Designing a minibinder against a GntR family transcriptional regulator

The surface this binder covers joins a helix and short strands near the target's N-terminus with helices and loops from later in the chain, and it mixes hydrophobic side chains with charges of both signs. The target is a DNA-binding transcriptional regulator of the GntR family from Actinomycetes, possibly a single domain of it. All structures and binding effects here are model predictions, and experiments might show something different.

Target sequence: MEALRRLDADGLVVIVPQVGCRVATYDACDISNFFAVFAAFEGGIAGVPAARRTEQDLQRLQEVHERIGSICVEPDEVRRGHGYRLLNREFHGVIHGMARSIIEEISLRMWDLSDFLISTAGPSRPLGSALERRHADHQSIYEALVSGDGAAARARMEEHVLDNVSLIRGDLSA

The 80-residue starting binder, which is the initial lead: SSPYRLIPDENYPPHENPVLFAVALLKYFARESKLKGIRATEDDYRDFAKSELKEVAPDLSDDEIDEIISEALERMEYRQ

Structure prediction before any mutation:
Amino acid sequence: MEALRRLDADGLVVIVPQVGCRVATYDACDISNFFAVFAAFEGGIAGVPAARRTEQDLQRLQEVHERIGSICVEPDEVRRGHGYRLLNREFHGVIHGMARSIIEEISLRMWDLSDFLISTAGPSRPLGSALERRHADHQSIYEALVSGDGAAARARMEEHVLDNVSLIRGDLSA
Amino acid sequence: SSPYRLIPDENYPPHENPVLFAVALLKYFARESKLKGIRATEDDYRDFAKSELKEVAPDLSDDEIDEIISEALERMEYRQ
Repeated sequence: MEALRRLDADGLVVIVPQVGCRVATYDACDISNFFAVFAAFEGGIAGVPAARRTEQDLQRLQEVHERIGSICVEPDEVRRGHGYRLLNREFHGVIHGMARSIIEEISLRMWDLSDFLISTAGPSRPLGSALERRHADHQSIYEALVSGDGAAARARMEEHVLDNVSLIRGDLSA
Repeated sequence: SSPYRLIPDENYPPHENPVLFAVALLKYFARESKLKGIRATEDDYRDFAKSELKEVAPDLSDDEIDEIISEALERMEYRQ
């Protein structure tokens, strides 16, 4: 009961009163609109740290980024994908901390929906060949934060999150 | 039994529907575990998902549920 209600609130499940429940389904327009807003949201957060970042924050982000690089060479595709998903959440979590974001929990819900759409609507191994490019995106975002270029960090994060649409449908964002 | 039975979904093959539901359950469990600071094992994930699936899909056998959860974990690219 509690799990179903929270899944309904998160957009993963639909409770149909007095009938049952079902997995939420989204059309291409819904998916494109979600990622456009999600990308703008995460981009905005990434742009904030330019004025607030510390050397310790940047070192933590670099450490997570290096761990992502190490998982990209993991030979087991399943372990590689799982490791990437965990470390990706940590990477973005460090950025939220640098931004002093009070809305990180909302971001986690959006990442849950993003991962759900990728896992359920796309191919069985959606991250496969994309990991190197996504790691390069993380490097590009990191470099913008190191240089204190908030506009670049915002734009690079937006583009990075929008690219998740290609993992689902091969469709480019609208 | 839960009053919220998993409804057949014409948009998916019948075997796909409970797998997608299990993916949702596992993501919920992962997020709740993280918010509580709990390091959940694969067995913890499986126990949670099995308990929830038995409630919404009581006609599935234990073996069918175990296979559904294994496929859902694979879709999440999950491994301990």

Every mutation below is in the binder, and each round builds on the current lead and is compared with it.

In round 1, R to S at position 31 and R to Q at position 79 lower predicted affinity. Binder R31, in helix 1, forms salt bridges with target D10 and D112, whereas serine offers only a hydrogen bond to D112. In the binder's tail, glutamine trades a salt bridge with target D76 for hydrogen bonding and contact with target H82. Both sites give up charge pairing, but the loss cannot be assigned to either, and the lead stays.

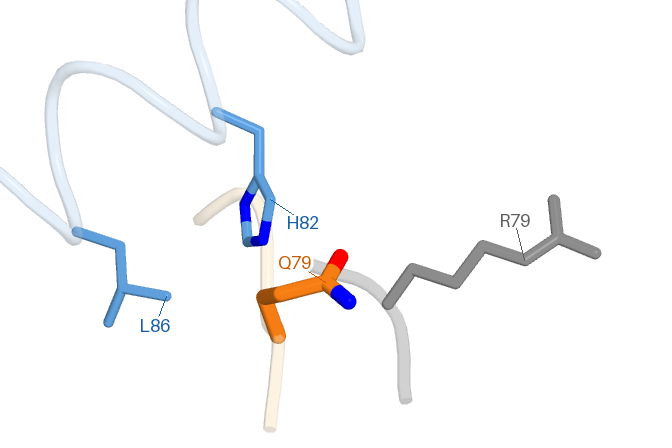
R to Q at position 79 near target H82 and L86, with the old binder laid onto the new pose, the old side chain gray, the new one orange and target residues blue. The close-ups each come from a single predicted structure, whose polar contacts are dashed; the discussion ignores those that don't recur across predictions.

Round 2 brings Y to Q at position 12 and E to D at position 32, which are predicted to leave the interaction about as it is. Binder Y12, in the N-terminal loop, rests against target T25, and binder E32, in helix 1, pairs with target R6. Neither smaller replacement keeps a steady contact, which suggests that both contacts are dispensable. The pair is not kept.

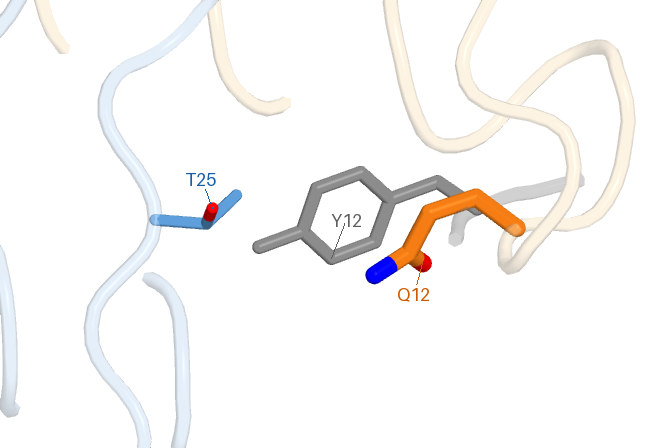
Y to Q at position 12, beside target T25.

With V to I at position 23 and E to I at position 32 in place, the round 3 binder is predicted to underperform the current lead by far. It cannot be placed reliably on the target. Isoleucine adds bulk where binder V23 meets target F116 and T120, and puts a branched hydrophobe opposite target R6. Since round 2 tolerates losing the R6 salt bridge, crowding or lost polarity seems a likelier cause. Both mutations are dropped.

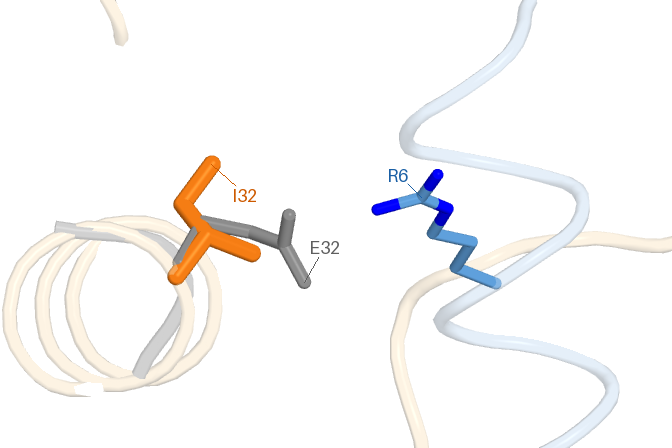
E to I at position 32 near target R6, with the variant laid onto the earlier design's pose.

Given R to Y at position 5 and Y to V at position 78 in round 4, the binder is expected to bind worse. Position 5 keeps its hydrogen bond to target C21, as befits a bond between backbones. In the tail, valine loses the contact that tyrosine makes with target H82, and binder V23 also slips off target T120. Either mutation could be responsible, and neither is kept.

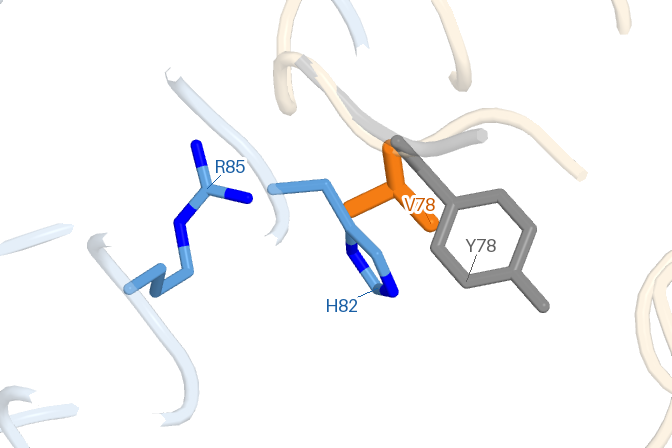
Y to V at position 78, with target H82 and R85.

In round 5, L to Q at position 25 and F to K at position 48 sharply lower predicted affinity. No trustworthy arrangement of the complex emerges. Binder L25 in helix 1 and F48 in helix 2 only graze target L7 and A3, so direct contacts explain little. These hydrophobes may instead hold the binder's own helices together, a job polar side chains do poorly. The lead stands.

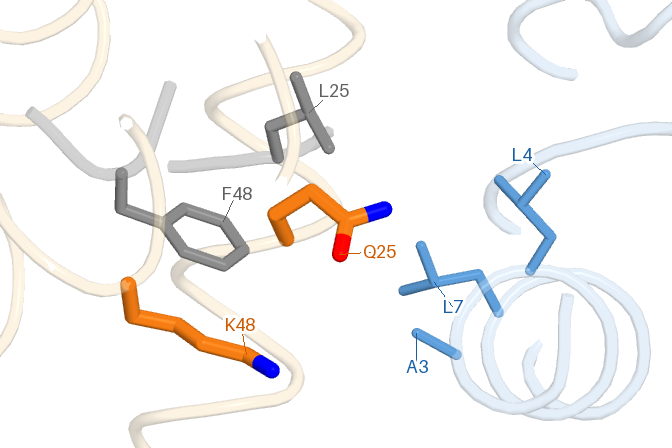
L to Q at position 25 and F to K at position 48, with target A3, L4 and L7.

Round 6 pairs R to K at position 31 with L to K at position 35, and the computed interaction hardly changes. Lysine at 31 preserves the salt bridges with target D10 and D112. At 35, further along helix 1, the leucine only brushes target E105 and L108, so there seems little to lose. Both lysines lie near the positive target R6 without an evident net penalty. Neither is carried forward.

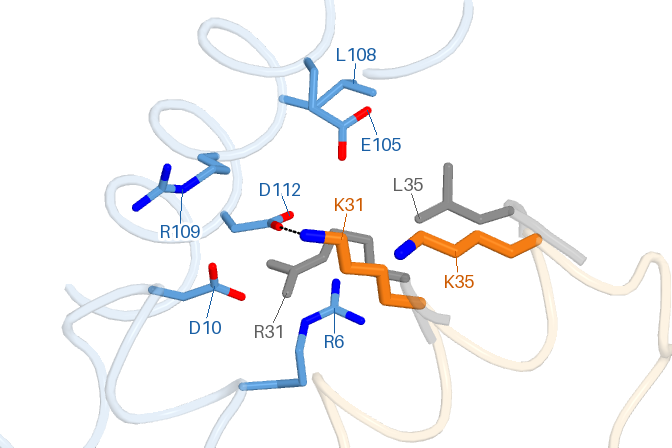
R to K at position 31 and L to K at position 35, with target R6, D10, E105, L108, R109 and D112.

With R to N at position 31 and K to R at position 34, the round 7 binder appears in the model to match the current lead. Asparagine replaces the salt bridges with a hydrogen bond to target D112, much as serine does, so lost charge at 31 is an insufficient explanation for round 1. Binder K34, in helix 1, scarcely reaches target R89, and arginine sets a like charge beside it. The lead is unchanged.

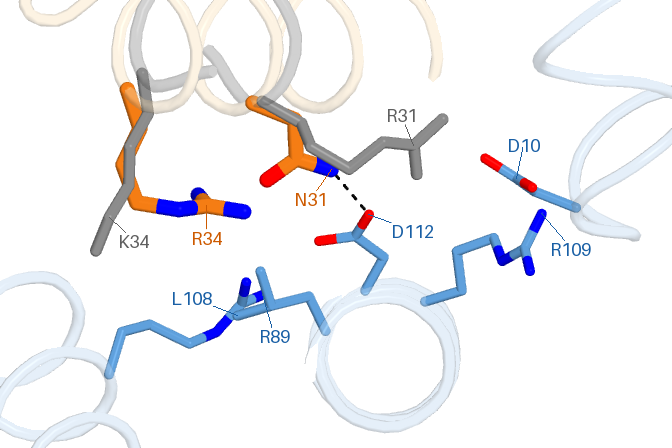
R to N at position 31 and K to R at position 34, with target D10, R89, L108, R109 and D112.

If the binder is given N to Q at position 17 and V to A at position 56, as in round 8, it is predicted to bind about the same. The longer glutamine in helix 1 turns a glancing contact with target V23 into a backbone hydrogen bond and contact with target R22 and V23. Alanine in helix 2 gives up a faint touch on target L4 and C21. Binder D9 gains a salt bridge to target R22, but contacts with target F116 and T120 fade, perhaps cancelling the gains. The pair is set aside.

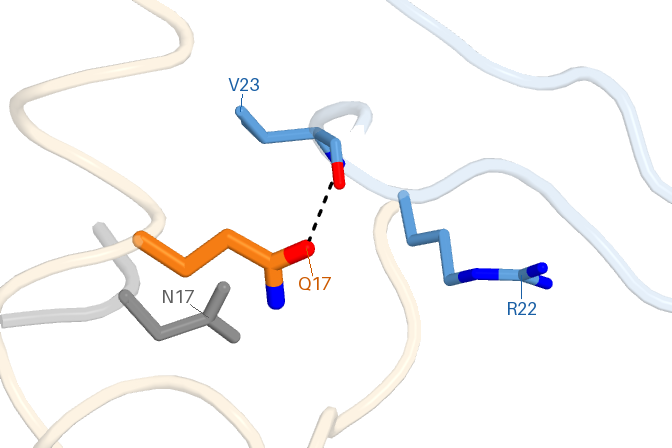
N to Q at position 17, with target R22 and V23.

In round 9, I to V at position 7 and E to S at position 77 reduce predicted affinity. Binder I7 lies across target V16, V19, G20 and C21, while valine keeps only V19 and the backbone bond to C21. Binder E77, just past helix 3, rests against target G81 and R125. Serine loses those contacts, though it hydrogen bonds to target H82 and R85. Removing an acid from this arginine-rich patch may be costly, and the lead stays.

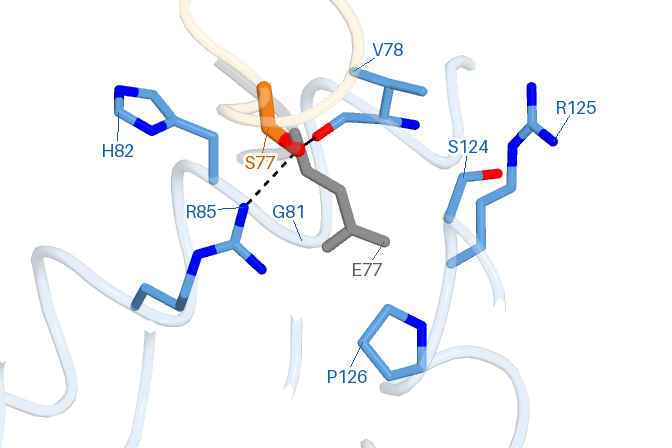
E to S at position 77, with target V78, G81, H82, R85, S124, R125 and P126.

Round 10 tries I to K at position 7 and K to L at position 27, which together leave the modelled interaction about level. Lysine at 7 keeps the same reduced contacts as valine, which points tentatively to position 77 as the trouble in round 9. Binder K27, in helix 1, lies against target D115 and F116 but near the positive R85. Leucine removes that like charge and also reaches target D112. A gain could be masking a loss, and neither mutation is kept.

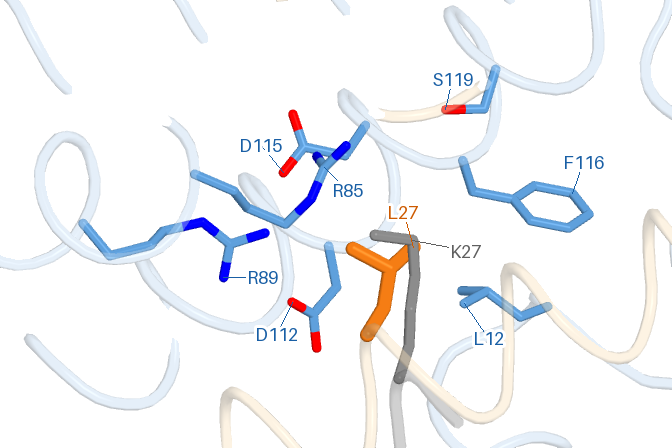
K to L at position 27, with target L12, R85, R89, D112, D115, F116 and S119.

With R to I at position 5 and E to I at position 32, the round 11 binder is predicted to fall far behind the current lead. Its position on the target is too uncertain to show what becomes of the backbone bond to target C21 or the site facing target R6. Isoleucine at 32 is shared with round 3, making it the stronger suspect, although it is never tested alone. The variant is discarded.

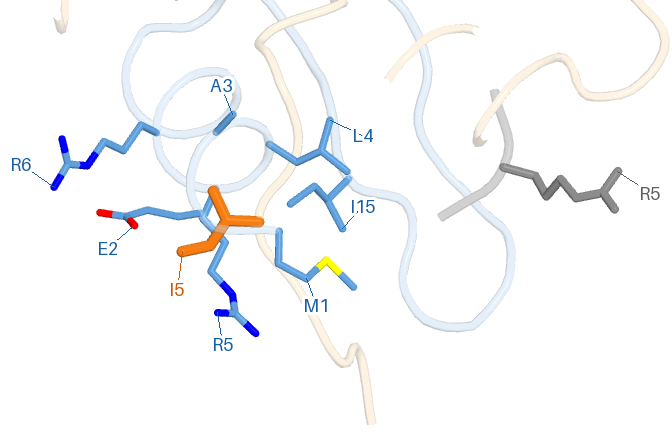
R to I at position 5, with target M1, E2, A3, L4, R5, R6 and I15, and the variant laid onto the earlier design's pose.

Given A to S at position 30 and K to Y at position 34 in round 12, the binder is predicted to bind better. Both sites are in helix 1. Alanine has no steady contact, whereas serine hydrogen bonds to target R89. Tyrosine replaces a lysine that hardly meets R89 with a ring lying against target R89 and L108. A neutral aromatic plausibly suits this arginine and leucine surface better than a positive side chain does. The two mutations share the credit and become part of the current lead.

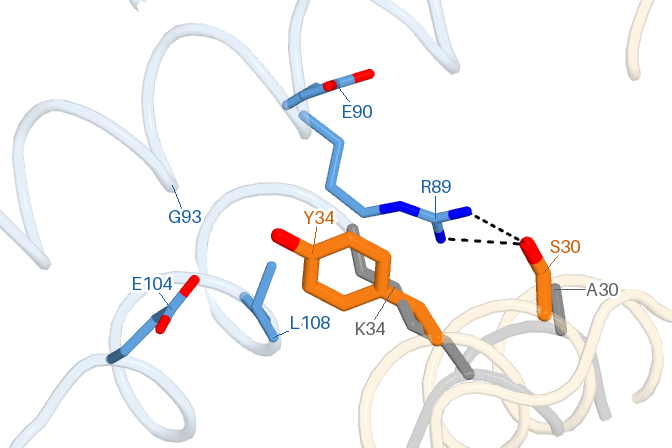
K to Y at position 34 and A to S at position 30, with target R89, E90, G93, E104 and L108.

In round 13, R to Y at position 5 and R to Y at position 31 lower predicted affinity steeply. The model finds no dependable placement. In the lead, binder R31 pairs with target D10 and D112 and fits against L108 and R109, a space that may be too tight for a rigid ring. Tyrosine at 5 retains its bond to target C21 in round 4, so suspicion leans toward 31, though both rounds with that tyrosine fare worse. Neither change is kept.

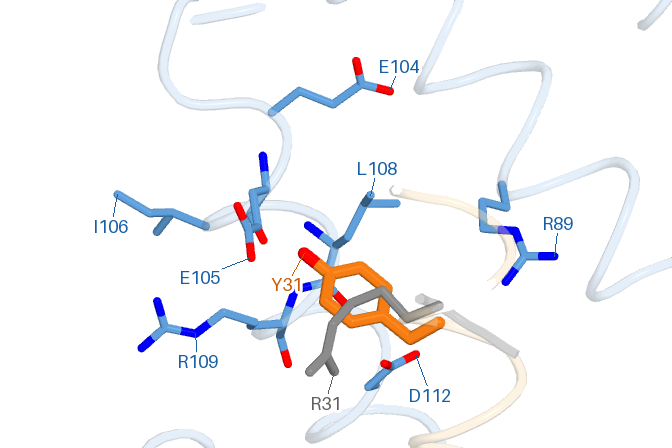
R to Y at position 31, with target R89, E104, E105, I106, L108, R109 and D112, and the variant laid onto the earlier design's pose.

Round 14 introduces Y to K at position 4 and K to E at position 27, which are predicted to weaken the interaction. Binder Y4 covers target M1, L4 and I15, and lysine loses that hydrophobic patch. Glutamate at 27 gains salt bridges with target R85 and R89, but swaps lysine's pairing with target D115 for like charges beside D112 and D115. Binder S30 also loses its bonds to target R89. These costs may outweigh the new bridges, and the lead holds.

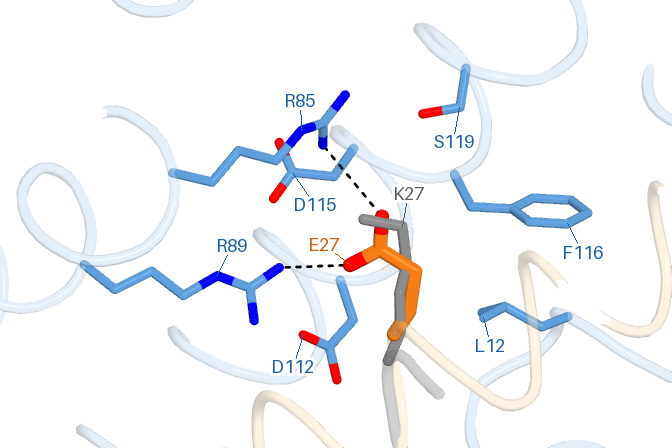
K to E at position 27, with target L12, R85, R89, D112, D115, F116 and S119.

With K to L at position 27 and M to L at position 76, the round 15 binder is predicted to outbind the current lead. Leucine at 27 gives up the salt bridge to target D115, escapes the repulsion from R85 and lies against D112 and F116. A neutral side chain may suit a site flanked by both charges. Position 76, in helix 3, keeps its backbone hydrogen bond to target R85, and binder Y34 gains a hydrogen bond to target E104. Since leucine at 27 brings no net gain with its round 10 partner, it cannot take sole credit. Both mutations are kept.

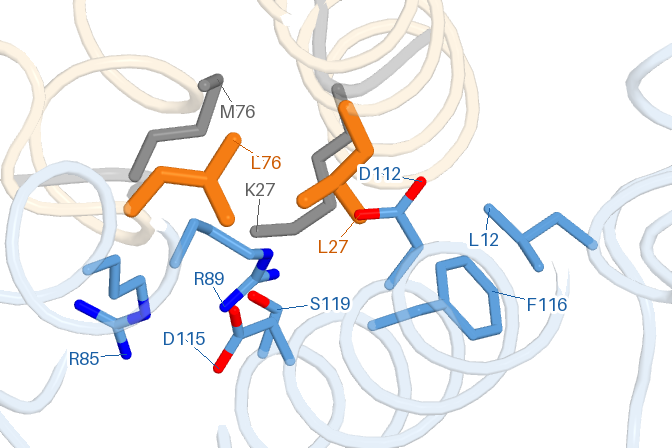
K to L at position 27 and M to L at position 76, with target L12, R85, R89, D112, D115, F116 and S119.

The round 15 design is the best overall, carrying S30, Y34, L27 and L76. It is predicted to bind far better than the start, with a confidently modelled interface.

Final sequence: SSPYRLIPDENYPPHENPVLFAVALLLYFSRESYLKGIRATEDDYRDFAKSELKEVAPDLSDDEIDEIISEALERLEYRQ

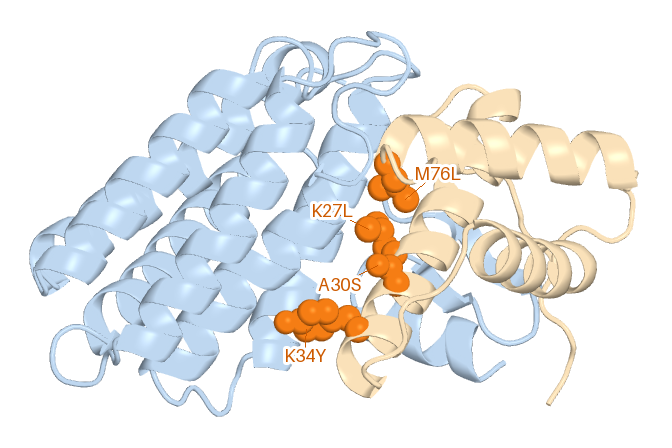
The final complex, with the target pale blue, the binder pale orange and side chains that differ from the start as orange spheres.

The predictions favor a binder that anchors helix 1 with hydrophobic side chains: L20, F21, V23, A24 and Y28 against target L4, L7, L12, V13, V23, F116 and T120. Several of these are never mutated, so their case rests on the structure. The binder's N-terminal loop supplies backbone bonds from positions 5 and 7 to target C21, and an aromatic at 4 covers target M1, L4 and I15.

Further along helix 1, the favored pattern is leucine at 27 against target F116, serine at 30, and tyrosine at 34 against target L108. The serine's bonds to target R89 do not persist in the final model, so its role is less certain. Position 31 accepts arginine, lysine or asparagine facing target D112. Toward the tail, the predictions favor leucine at 76 and an acid at 77, which ends up paired with target R85 and R125.

They argue against isoleucine at 32, tyrosine at 31 and polar replacements at 25 and 48, and more mildly against lysine at 4 with glutamate at 27. Changes to binder R5 and shorter side chains at 77 to 79 also appear only in designs predicted to be weaker. Every one of these warnings comes from paired mutations, so each is a suspicion about the individual residue.